The target is a CBS domain-containing protein from the Asgard group, and the binder is a nanobody. Residues are numbered sequentially along each chain.

Target sequence: MDKHKELLVRDIMNSDVEVLPMNATVQQAANEMREKEIGSLIIVDPNDSEKPIGIITERDMNNRVVAENKIPNKVLCKEVMSSPVASISPMVKLINAMHQMATQHIKRLIVIEQHKMVGIISQSDILQIAPYLIEVLQDMANIVKESYQTEFTAGYCQLCENWSDILVEVDGLYICPDCKEKQPSLEPSEY

Starting nanobody: QVQLVESGGGSVQAGGSLRLSCAASGSTDNIQIMGWFRQAPGKEREGVAALDVYTGDTYYADSVKGRFTVSLDNAKNTVYLQMNSLKPEDTALYYCAASHFGWIDFLAHDNANYWGQGTQVTVSA

Backbone model:
């Protein structure tokens, strides 16, 4: 079986999630980020290190502490963190997760299974394996082209402006199957 | 795009039961969470129950724990809310909701990607 056809979130996620309790100071967060060479931390309940409450990033600290001229050891993470944190199942197909992160403008997802945080996945993690992911997509596209000769993009048809789960590219336009059927041909030289 | 259609609302006496259904159609492959929210007149919409489609994990508001059960029929792309021991304060317009992602405290936030039109539940004393 080709193991590259079904990459899941669990295959790419970082299972070693760096956390800090919400009553920790921003100075503690900055030190942890520096020591671990990471740009974000998951903020958790002080009484339950597996209960995520928010996320704090270097940008949050810059914008909400440094730019506000606040003293980092006097500001708590709960005052600066972003919430709520989006989550995803480890069993979701990676390509679907990537698509949704891009369209929803979400850079990081915690991975939850059976009410427990089991990992974290970021856009940068996905981009680091992008050549491999492209290879898997090309293998899937070649199999489909041998069988059905199809390419799929969801979106609004550029001719009728109706939503379609399946768009095809014809002469540089992404159109729905109904519009494709109504056109006897699209000649490239006539654009 | 996902369409959600609720059914099963109606009137019942206190202590009774109702079962709500929400059928999902369209591009449902990327739905991770389906659930139920409700809005009583003059109040903000609040989360009731939710289910993670991939893990089967369920989530309930404290006010309904032990009385309501959320479940999923994968073959029909339909989520159910079994409501037992109904109280007058359960009277509300109940909405089905679906999301591509979970959110921490999902029921506390009105962040779902798709919403149904709502079905009325009325519980008389």
């Amino acid at each position: 079986m080709d193991k590259h056809k079904e990459l899941l979130v669990r295959d790419i996620m970082n299972s070693d999630v760096e956390v800090l309790p919400m009553n920790a100071t921003v100075q503690q967060a900055a030190n942890e980020m520096r020591e671990k060479e990471i740009g974000s931390l998951i903020i958790v309940d002080p009484n339950d290190s597996e209960k995520p409450i928010g996320i704090i990033t270097e940008r949050d600290m810059n914008n909400r502490v440094v730019a506000e001229n606040k003293i980092p050891n006097k500001v708590l993470c709960k005052e600066v963190m972003s919430s709520p944190v989006a989550s995803i199942s480890p069993m979701v197909k990676l390509i679907n997760a990537m698509h949704q992160m891009a369209t929803q403008h979400i850079k990081r997802l915690i991975v939850i299974e059976q009410h427990k945080m089991v990992g974290i996945i970021s856009q940068s993690d996905i981009l680091q394996i992008a050549p491999y992911l492209i290879e898997v997509l090309q293998d899937m596209a070649n199999i489909v082209k041998e069988s059905y000769q199809t390419e799929f993009t969801a979106g609004y048809c550029q001719l009728c402006e109706n939503w379609s789960d399946i768009l095809v590219e014809v002469d540089g336009l992404y159109i729905c199957p109904d519009c494709k059927e109504k056109q006897p041909s699209l000649e490239p030289s006539e654009y | 795009q996902v369409q959600l259609v609720e059914s099963g609302g109606g009137s019942v006496q206190a202590g009774g039961s109702l079962r709500l259904s929400c059928a999902a159609s369209g591009s449902t492959d990327n739905i991770q969470i389906m659930g139920w929210f409700r809005q009583a007149p003059g109040k903000e919409r609040e989360g009731v129950a939710a289910l993670d489609v991939y893990t089967g994990d369920t989530y309930y508001a404290d006010s309904v724990k032990g009385r309501f059960t959320v479940s999923l029929d994968n073959a029909k792309n339909t989520v159910y809310l079994q409501m037992n021991s109904l109280k007058p304060e359960d009277t509300a317009l109940y909405y089905c909701a679906a999301s591509h992602f979970g959110w921490i405290d999902f029921l506390a936030h009105d962040n779902a990607n798709y919403w149904g039109q709502g079905t009325q539940v009325t519980v008389s004393a």

Everything below, structures and outcomes alike, is a prediction model's view of the interface, and none of it was measured in a lab.

## G102Y

G102 sits in CDR3, the nanobody's longest binding loop. In the starting design, its backbone hydrogen-bonded to the backbone of the target's S87. This substitution put a large aromatic side chain where there had been none.

With G102Y in place, the target was predicted to be engaged worse than by the starting design, which therefore remained the working design. The model gave no trustworthy placement for Y102. A likely reason is bulk: glycine lets the two backbones come close, and a tyrosine ring needs room.

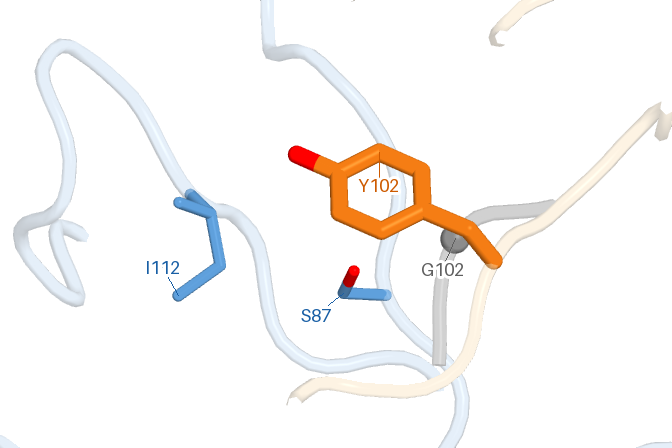
Close-up of G102Y, with the old side chain in gray, the new one in orange and target residues S87 and I112 in blue. The close-ups each come from a single predicted structure, whose polar contacts are dashed; only those that persist from model to model count as bonds in the text.

## D57T

D57 is in CDR2. Its side chain hydrogen-bonded to the backbone of the target's Q114 and H115 and rested against both residues. Threonine is smaller and uncharged, though it can still form hydrogen bonds.

Under the D57T variant, interaction with the target was predicted to be strongly disfavoured, and the substitution was dropped. No reliable contacts could be read for T57. The loss of the negative charge probably mattered, since a carboxylate is a strong hydrogen-bonding partner for backbone groups.

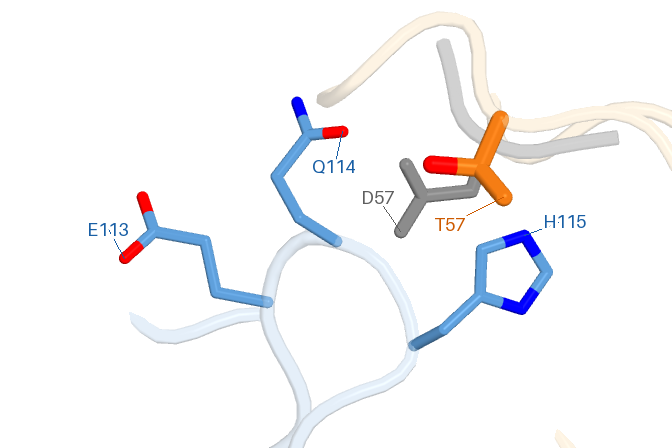
Close-up of D57T beside target residues E113, Q114 and H115.

## T55N with F101H

Two loops changed here. T55, in CDR2, rested against the target's E113. F101, in CDR3, lay among I88, Q100, M101, Q104, I106 and L109, a largely greasy patch with some polar edges. The substitutions brought in an amide and an imidazole.

Owing to T55N and F101H together, the complex was predicted to weaken greatly. Neither new residue was placed with confidence. Histidine is more polar than phenylalanine and so suits a greasy patch less well, which may have contributed, but the pair can't be separated.

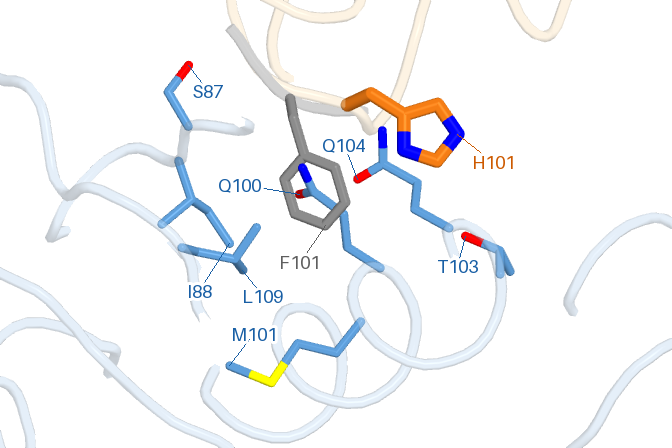
Close-up of F101H, with target residues S87, I88, Q100, M101, T103, Q104 and L109.

## Y54R

Y54, also in CDR2, laid its ring against S89, M91 and V92 of the target. Arginine is long too, but it swaps the aromatic ring for a flexible chain with a positive charge.

Versus the working design, Y54R was predicted to bind far worse, so Y54 was kept. The model was unsure where R54 would go. The likely problem is a charged group facing M91 and V92, which offer it nothing to pair with.

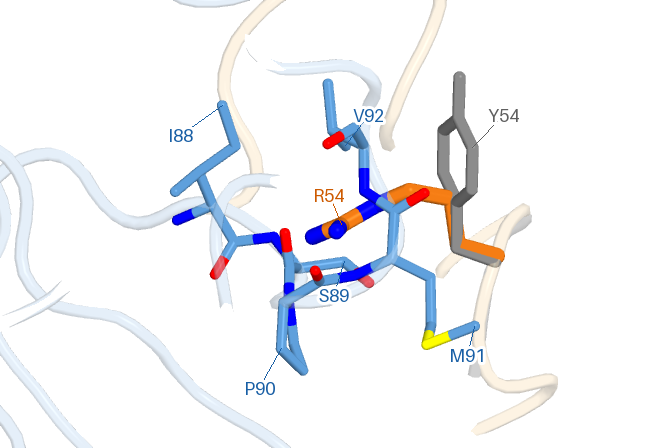
Close-up of Y54R, laid onto the earlier design's pose, near target residues I88, S89, P90, M91 and V92.

## H100R with G102L

This mutant changed two CDR3 neighbours. H100 touched the target's Q100, while G102 made its backbone hydrogen bond to S87. Arginine added length and charge at 100, and leucine added a branched, greasy side chain at 102.

With H100R and G102L on board, the binder's affinity for the target was predicted to fall steeply. Neither residue had a dependable position. Bulk at 102 is a plausible cause, as it was for G102Y, but the share owed to H100R is unknown.

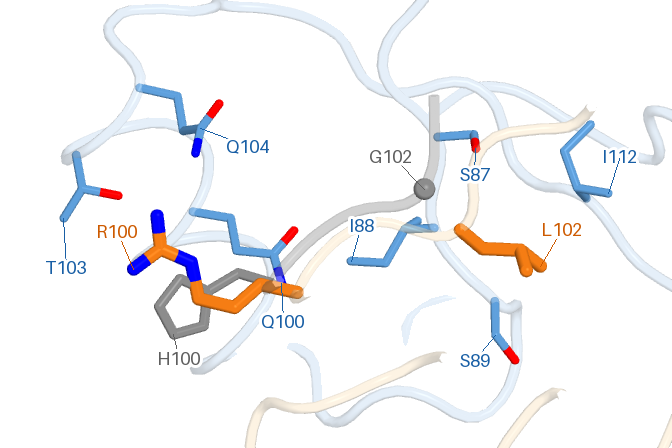
Close-up of G102L and H100R, with target residues S87, I88, S89, Q100, T103, Q104 and I112.

## G26E with D57V

G26, in CDR1, had no lasting contact with the target. D57 still held the backbone of Q114 and H115 through its side chain. The substitutions placed an acid at 26 and a greasy, branched residue at 57.

The G26E, D57V mutant was predicted to bind the target far less avidly than the working design. Its contacts could not be read with any confidence. Valine's side chain can't hydrogen-bond at all, which probably hurt at 57, though G26E was never tested alone.

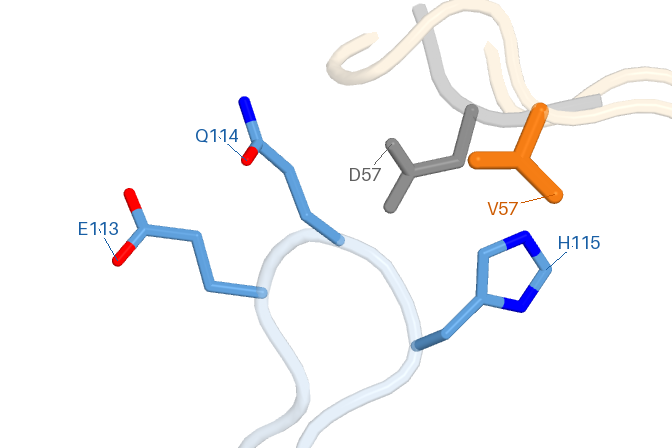
Close-up of D57V beside target residues E113, Q114 and H115.

## F101L

Here F101 changed alone. The aromatic ring, with its broad set of neighbours from I88 to L109, gave way to leucine, which is smaller but just as greasy.

With F101L in place, the target was predicted to be engaged better than by the working design, so L101 was carried forward. L101 touched only Q100 and L109, a narrower footprint than the ring had. The contacts therefore don't explain the gain; perhaps the smaller side chain fits with less strain.

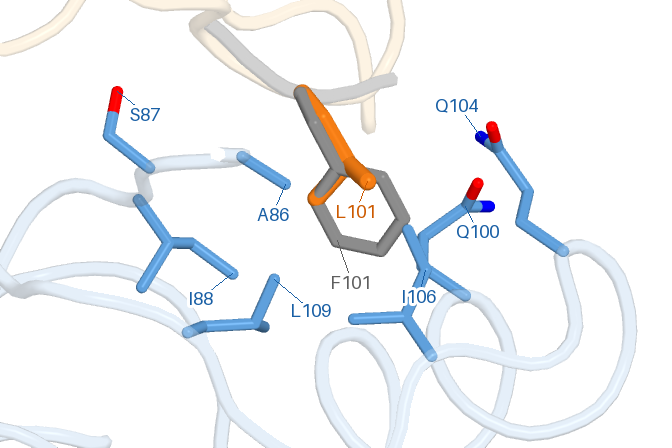
Close-up of F101L, with target residues A86, S87, I88, Q100, Q104, I106 and L109.

## D57R with T58I

Two adjacent CDR2 residues changed. D57 was bonded to the backbone of Q114 and H115, and T58 made slight contact with H115. Arginine reversed the charge at 57, and isoleucine replaced a small polar residue with a greasy one at 58.

Under the D57R, T58I variant, interaction with the target was predicted to be heavily disfavoured, and both original residues stayed. The model settled on no clear arrangement for either newcomer. Reversing the charge at 57 is the likelier culprit, given the earlier results there, but T58I may have added to the damage.

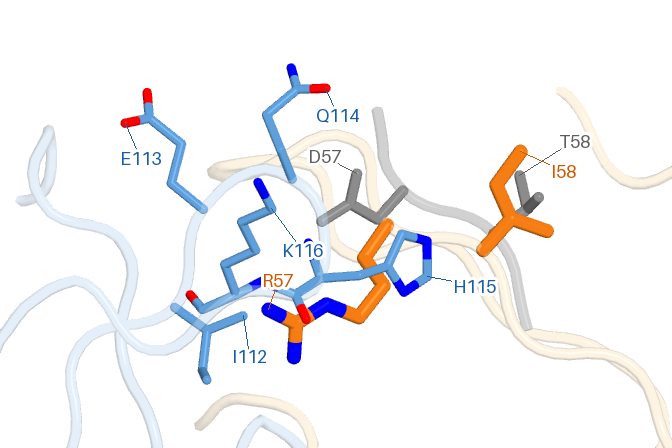
Close-up of D57R and T58I, laid onto the earlier design's pose, near target residues I112, E113, Q114, H115 and K116.

## T55D with D57S

This pair in effect moved the acid two positions along CDR2. T55, which rested against E113, became aspartate, while D57, with its hydrogen bonds to the backbone of Q114 and H115, became serine.

Owing to T55D and D57S together, the complex was predicted to strengthen, and both substitutions joined L101 in the working design. D55 now hydrogen-bonded to Q114 through its own backbone, and its side chain bonded to Q114's backbone. S57 kept contact with Q114 only. The acid seems to have found a good new seat at 55, though this mutant alone can't divide the credit.

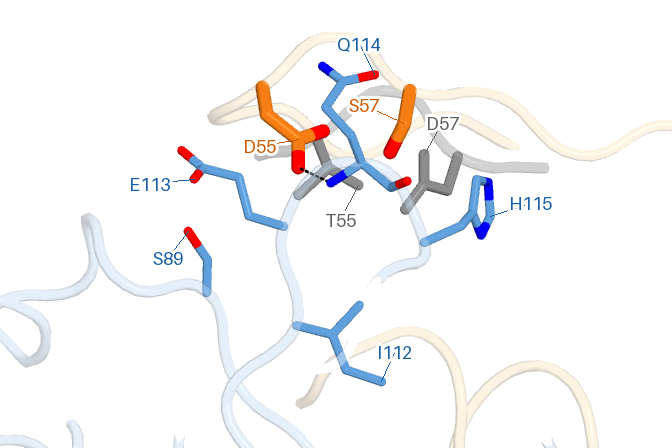
Close-up of T55D and D57S, with target residues S89, I112, E113, Q114 and H115.

## Q32N

Q32, in CDR1, rested against the target's I88 and S89, and its side chain hydrogen-bonded to the backbone of S89. Asparagine carries the same amide on a shorter arm.

Versus the working design, Q32N was predicted to bind better, and N32 was carried forward. The hydrogen bond to S89's backbone remained, while the contact with I88 disappeared. A shorter amide may hold that bond without pressing polar atoms against a greasy isoleucine.

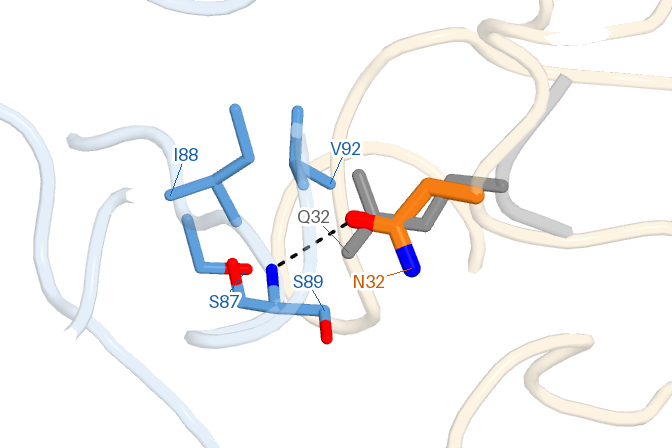
Close-up of Q32N, with target residues S87, I88, S89 and V92.

## N32T with L101Y

Both residues changed here had arrived in earlier rounds. N32 hydrogen-bonded to the backbone of S89, and L101 touched Q100. Threonine took away the amide, while tyrosine restored an aromatic ring at 101, this time with a hydroxyl.

With N32T and L101Y on board, the binder's affinity for the target was predicted to drop sharply, so N32 and L101 stayed. Neither replacement was confidently placed. Tyrosine is both bulkier and more polar than leucine, a likely handicap at 101, but the loss of the amide could matter as much.

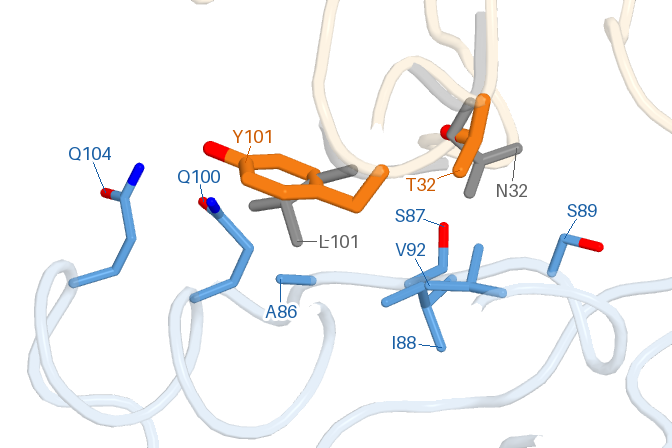
Close-up of L101Y and N32T, laid onto the earlier design's pose, near target residues A86, S87, I88, S89, V92, Q100 and Q104.

## D55S

D55 held Q114 through its backbone and its side chain alike. Serine is small and polar, and can still hydrogen-bond, but has no charge. With S57 already in the loop, this left neither position with an acid.

The D55S mutant was predicted to bind the target far less avidly than the working design. Where S55 would sit was unclear. As this was a single substitution, it points to the carboxylate at 55 as important once D57 is gone.

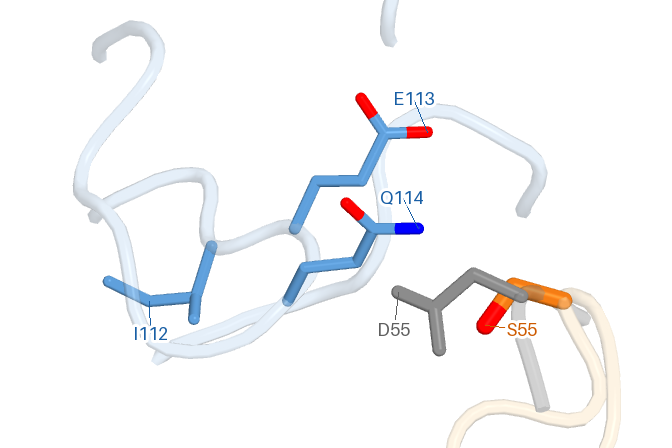
Close-up of D55S beside target residues I112, E113 and Q114.

## N30F with Y54L

N30, in CDR1, touched the target's N96, and Y54 still covered S89, M91 and V92. Phenylalanine replaced an amide with a greasy ring at 30, and leucine removed the ring at 54.

With N30F and Y54L in place, the target was predicted to be engaged far worse than by the working design. This time the contacts could be read. F30 still touched N96, but L54 no longer reached M91, and N32 lost its hydrogen bond to S89. Leucine's smaller surface probably cost something, though the two changes weren't separated.

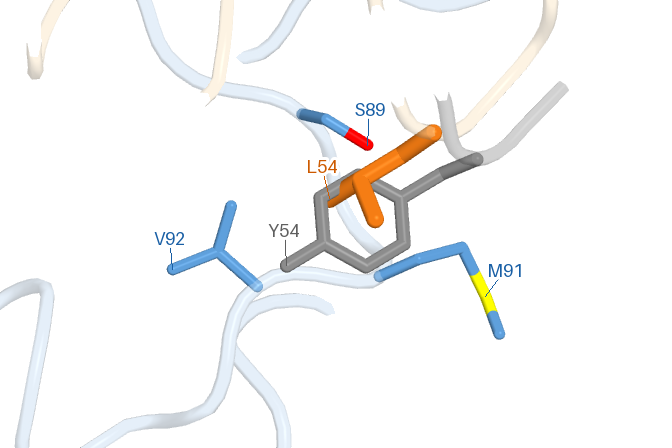
Close-up of Y54L, with target residues S89, M91 and V92.

## D55Y

Position 55 changed again, from the aspartate that bonded to Q114 to a large aromatic residue with a hydroxyl at its tip.

Under the D55Y variant, interaction with the target was predicted to be strongly disfavoured, and D55 was retained. The model offered no firm position for Y55. Like serine, tyrosine lacks the carboxylate, and it is also much larger.

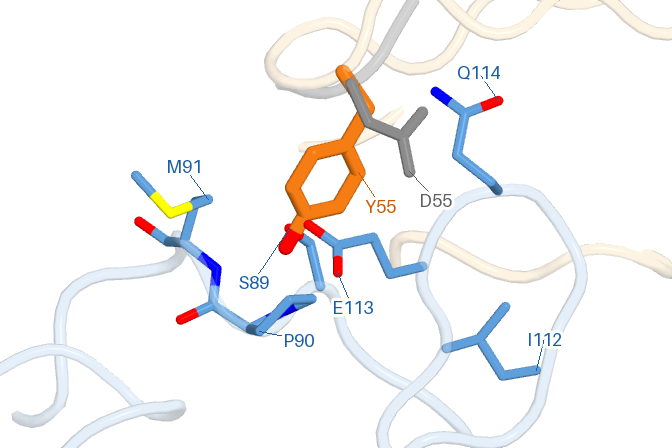
Close-up of D55Y, laid onto the earlier design's pose, near target residues S89, P90, M91, I112, E113 and Q114.

## Y54F with G102D

Y54F removes only a hydroxyl from the ring that covered S89, M91 and V92. G102D gives a charged side chain to the glycine whose backbone bonded to S87.

Owing to Y54F and G102D together, the complex was predicted to weaken severely. No contacts could be trusted at either position. G102D looks like the heavier blow, because tyrosine and leucine had also fared badly at 102, but this mutant doesn't prove it.

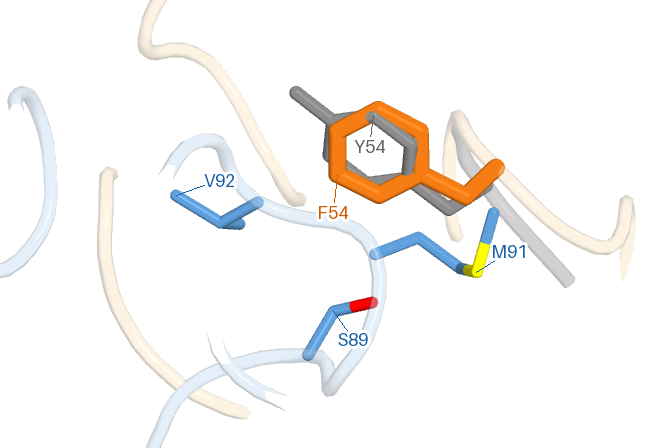
Close-up of Y54F, laid onto the earlier design's pose, near target residues S89, M91 and V92.

## D52I with N113H

Both residues sat at the margins of the interface. D52, in CDR2, grazed S89, and N113, late in CDR3, lightly met Q100 and Q104. Isoleucine replaced an acid, and histidine replaced an amide.

Versus the working design, the D52I, N113H mutant was predicted to bind far worse. Its new side chains had no reliable placement. Such slight contacts don't explain so large a loss, and the two substitutions can't be told apart.

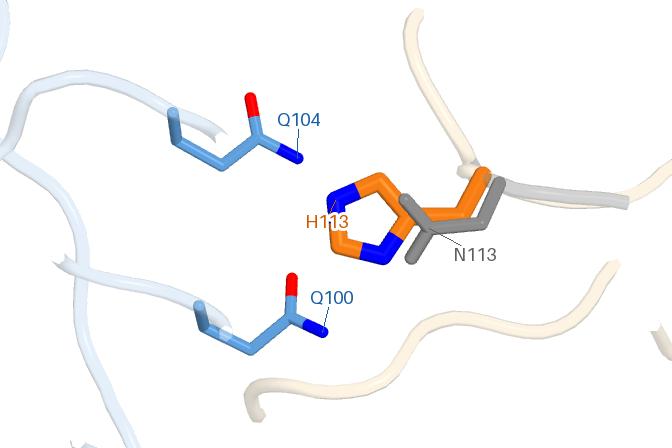
Close-up of N113H, laid onto the earlier design's pose, near target residues Q100 and Q104.

## Y54F with H109V

Y54F returned with a different partner. H109, in CDR3, lightly touched the target's P84, and valine is smaller and greasier.

With Y54F and H109V on board, the binder's affinity for the target was predicted to fall, so neither was kept. F54 still covered S89, M91 and V92, while V109 made no steady contact and the nearby I104 lost its touch on I112. The losses were thus in CDR3, but the missing tyrosine hydroxyl can't be ruled out.

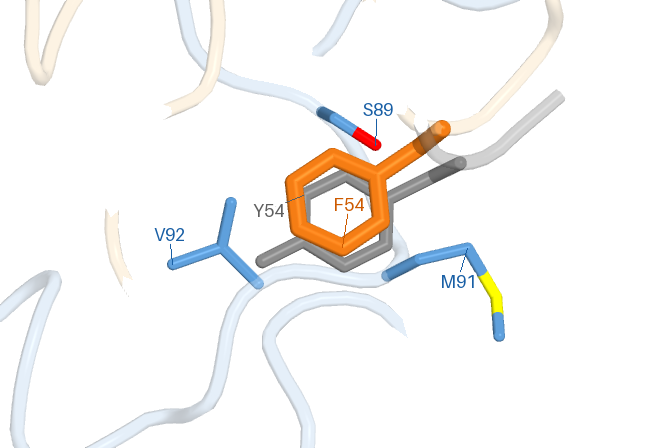
Close-up of Y54F, with target residues S89, M91 and V92.

## What this target wants from a binder

The best design carried Q32N, T55D, D57S and F101L, and was predicted to bind far better than the starting nanobody.

Final nanobody: QVQLVESGGGSVQAGGSLRLSCAASGSTDNINIMGWFRQAPGKEREGVAALDVYDGSTYYADSVKGRFTVSLDNAKNTVYLQMNSLKPEDTALYYCAASHLGWIDFLAHDNANYWGQGTQVTVSA

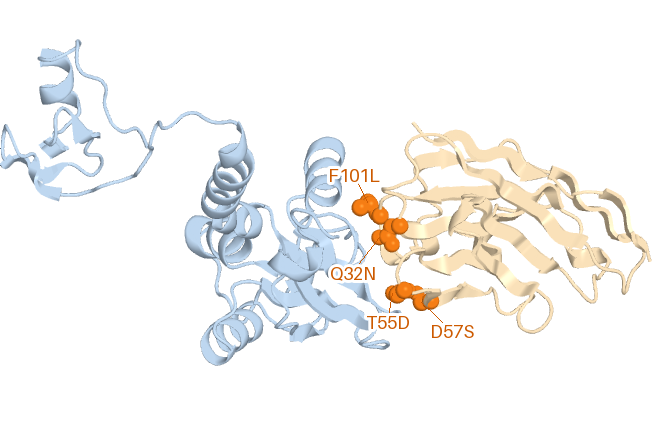
The whole final complex, with the target in pale blue, the binder in pale orange and the side chains that differ from the start as orange spheres.

In CDR2, the predictions favor an acid facing Q114. Aspartate served at 57 in the starting design and at 55 in the final one, and every mutant with an acid at neither position was predicted to fare far worse. Serine is acceptable at 57 when 55 is aspartate.

At 54, they favor tyrosine against S89, M91 and V92. Arginine failed there alone; leucine and phenylalanine appeared only in losing pairs, so the case against them is weaker.

CDR3 is best served by glycine at 102, beside S87. Every larger residue tried there lost, though only tyrosine was tested alone. At 101, leucine is preferred: it beat phenylalanine directly, while histidine and tyrosine lost in company with other changes. W103 and I104 also lie at the predicted interface, I104 among the greasy residues V85, I110 and I112, but neither was varied.

In CDR1, a short amide at 32 is favored for its hydrogen bond to S89's backbone.

The main things to avoid, on these predictions, are stripping the acid from CDR2, putting a positive charge at 54 and adding any side chain at 102.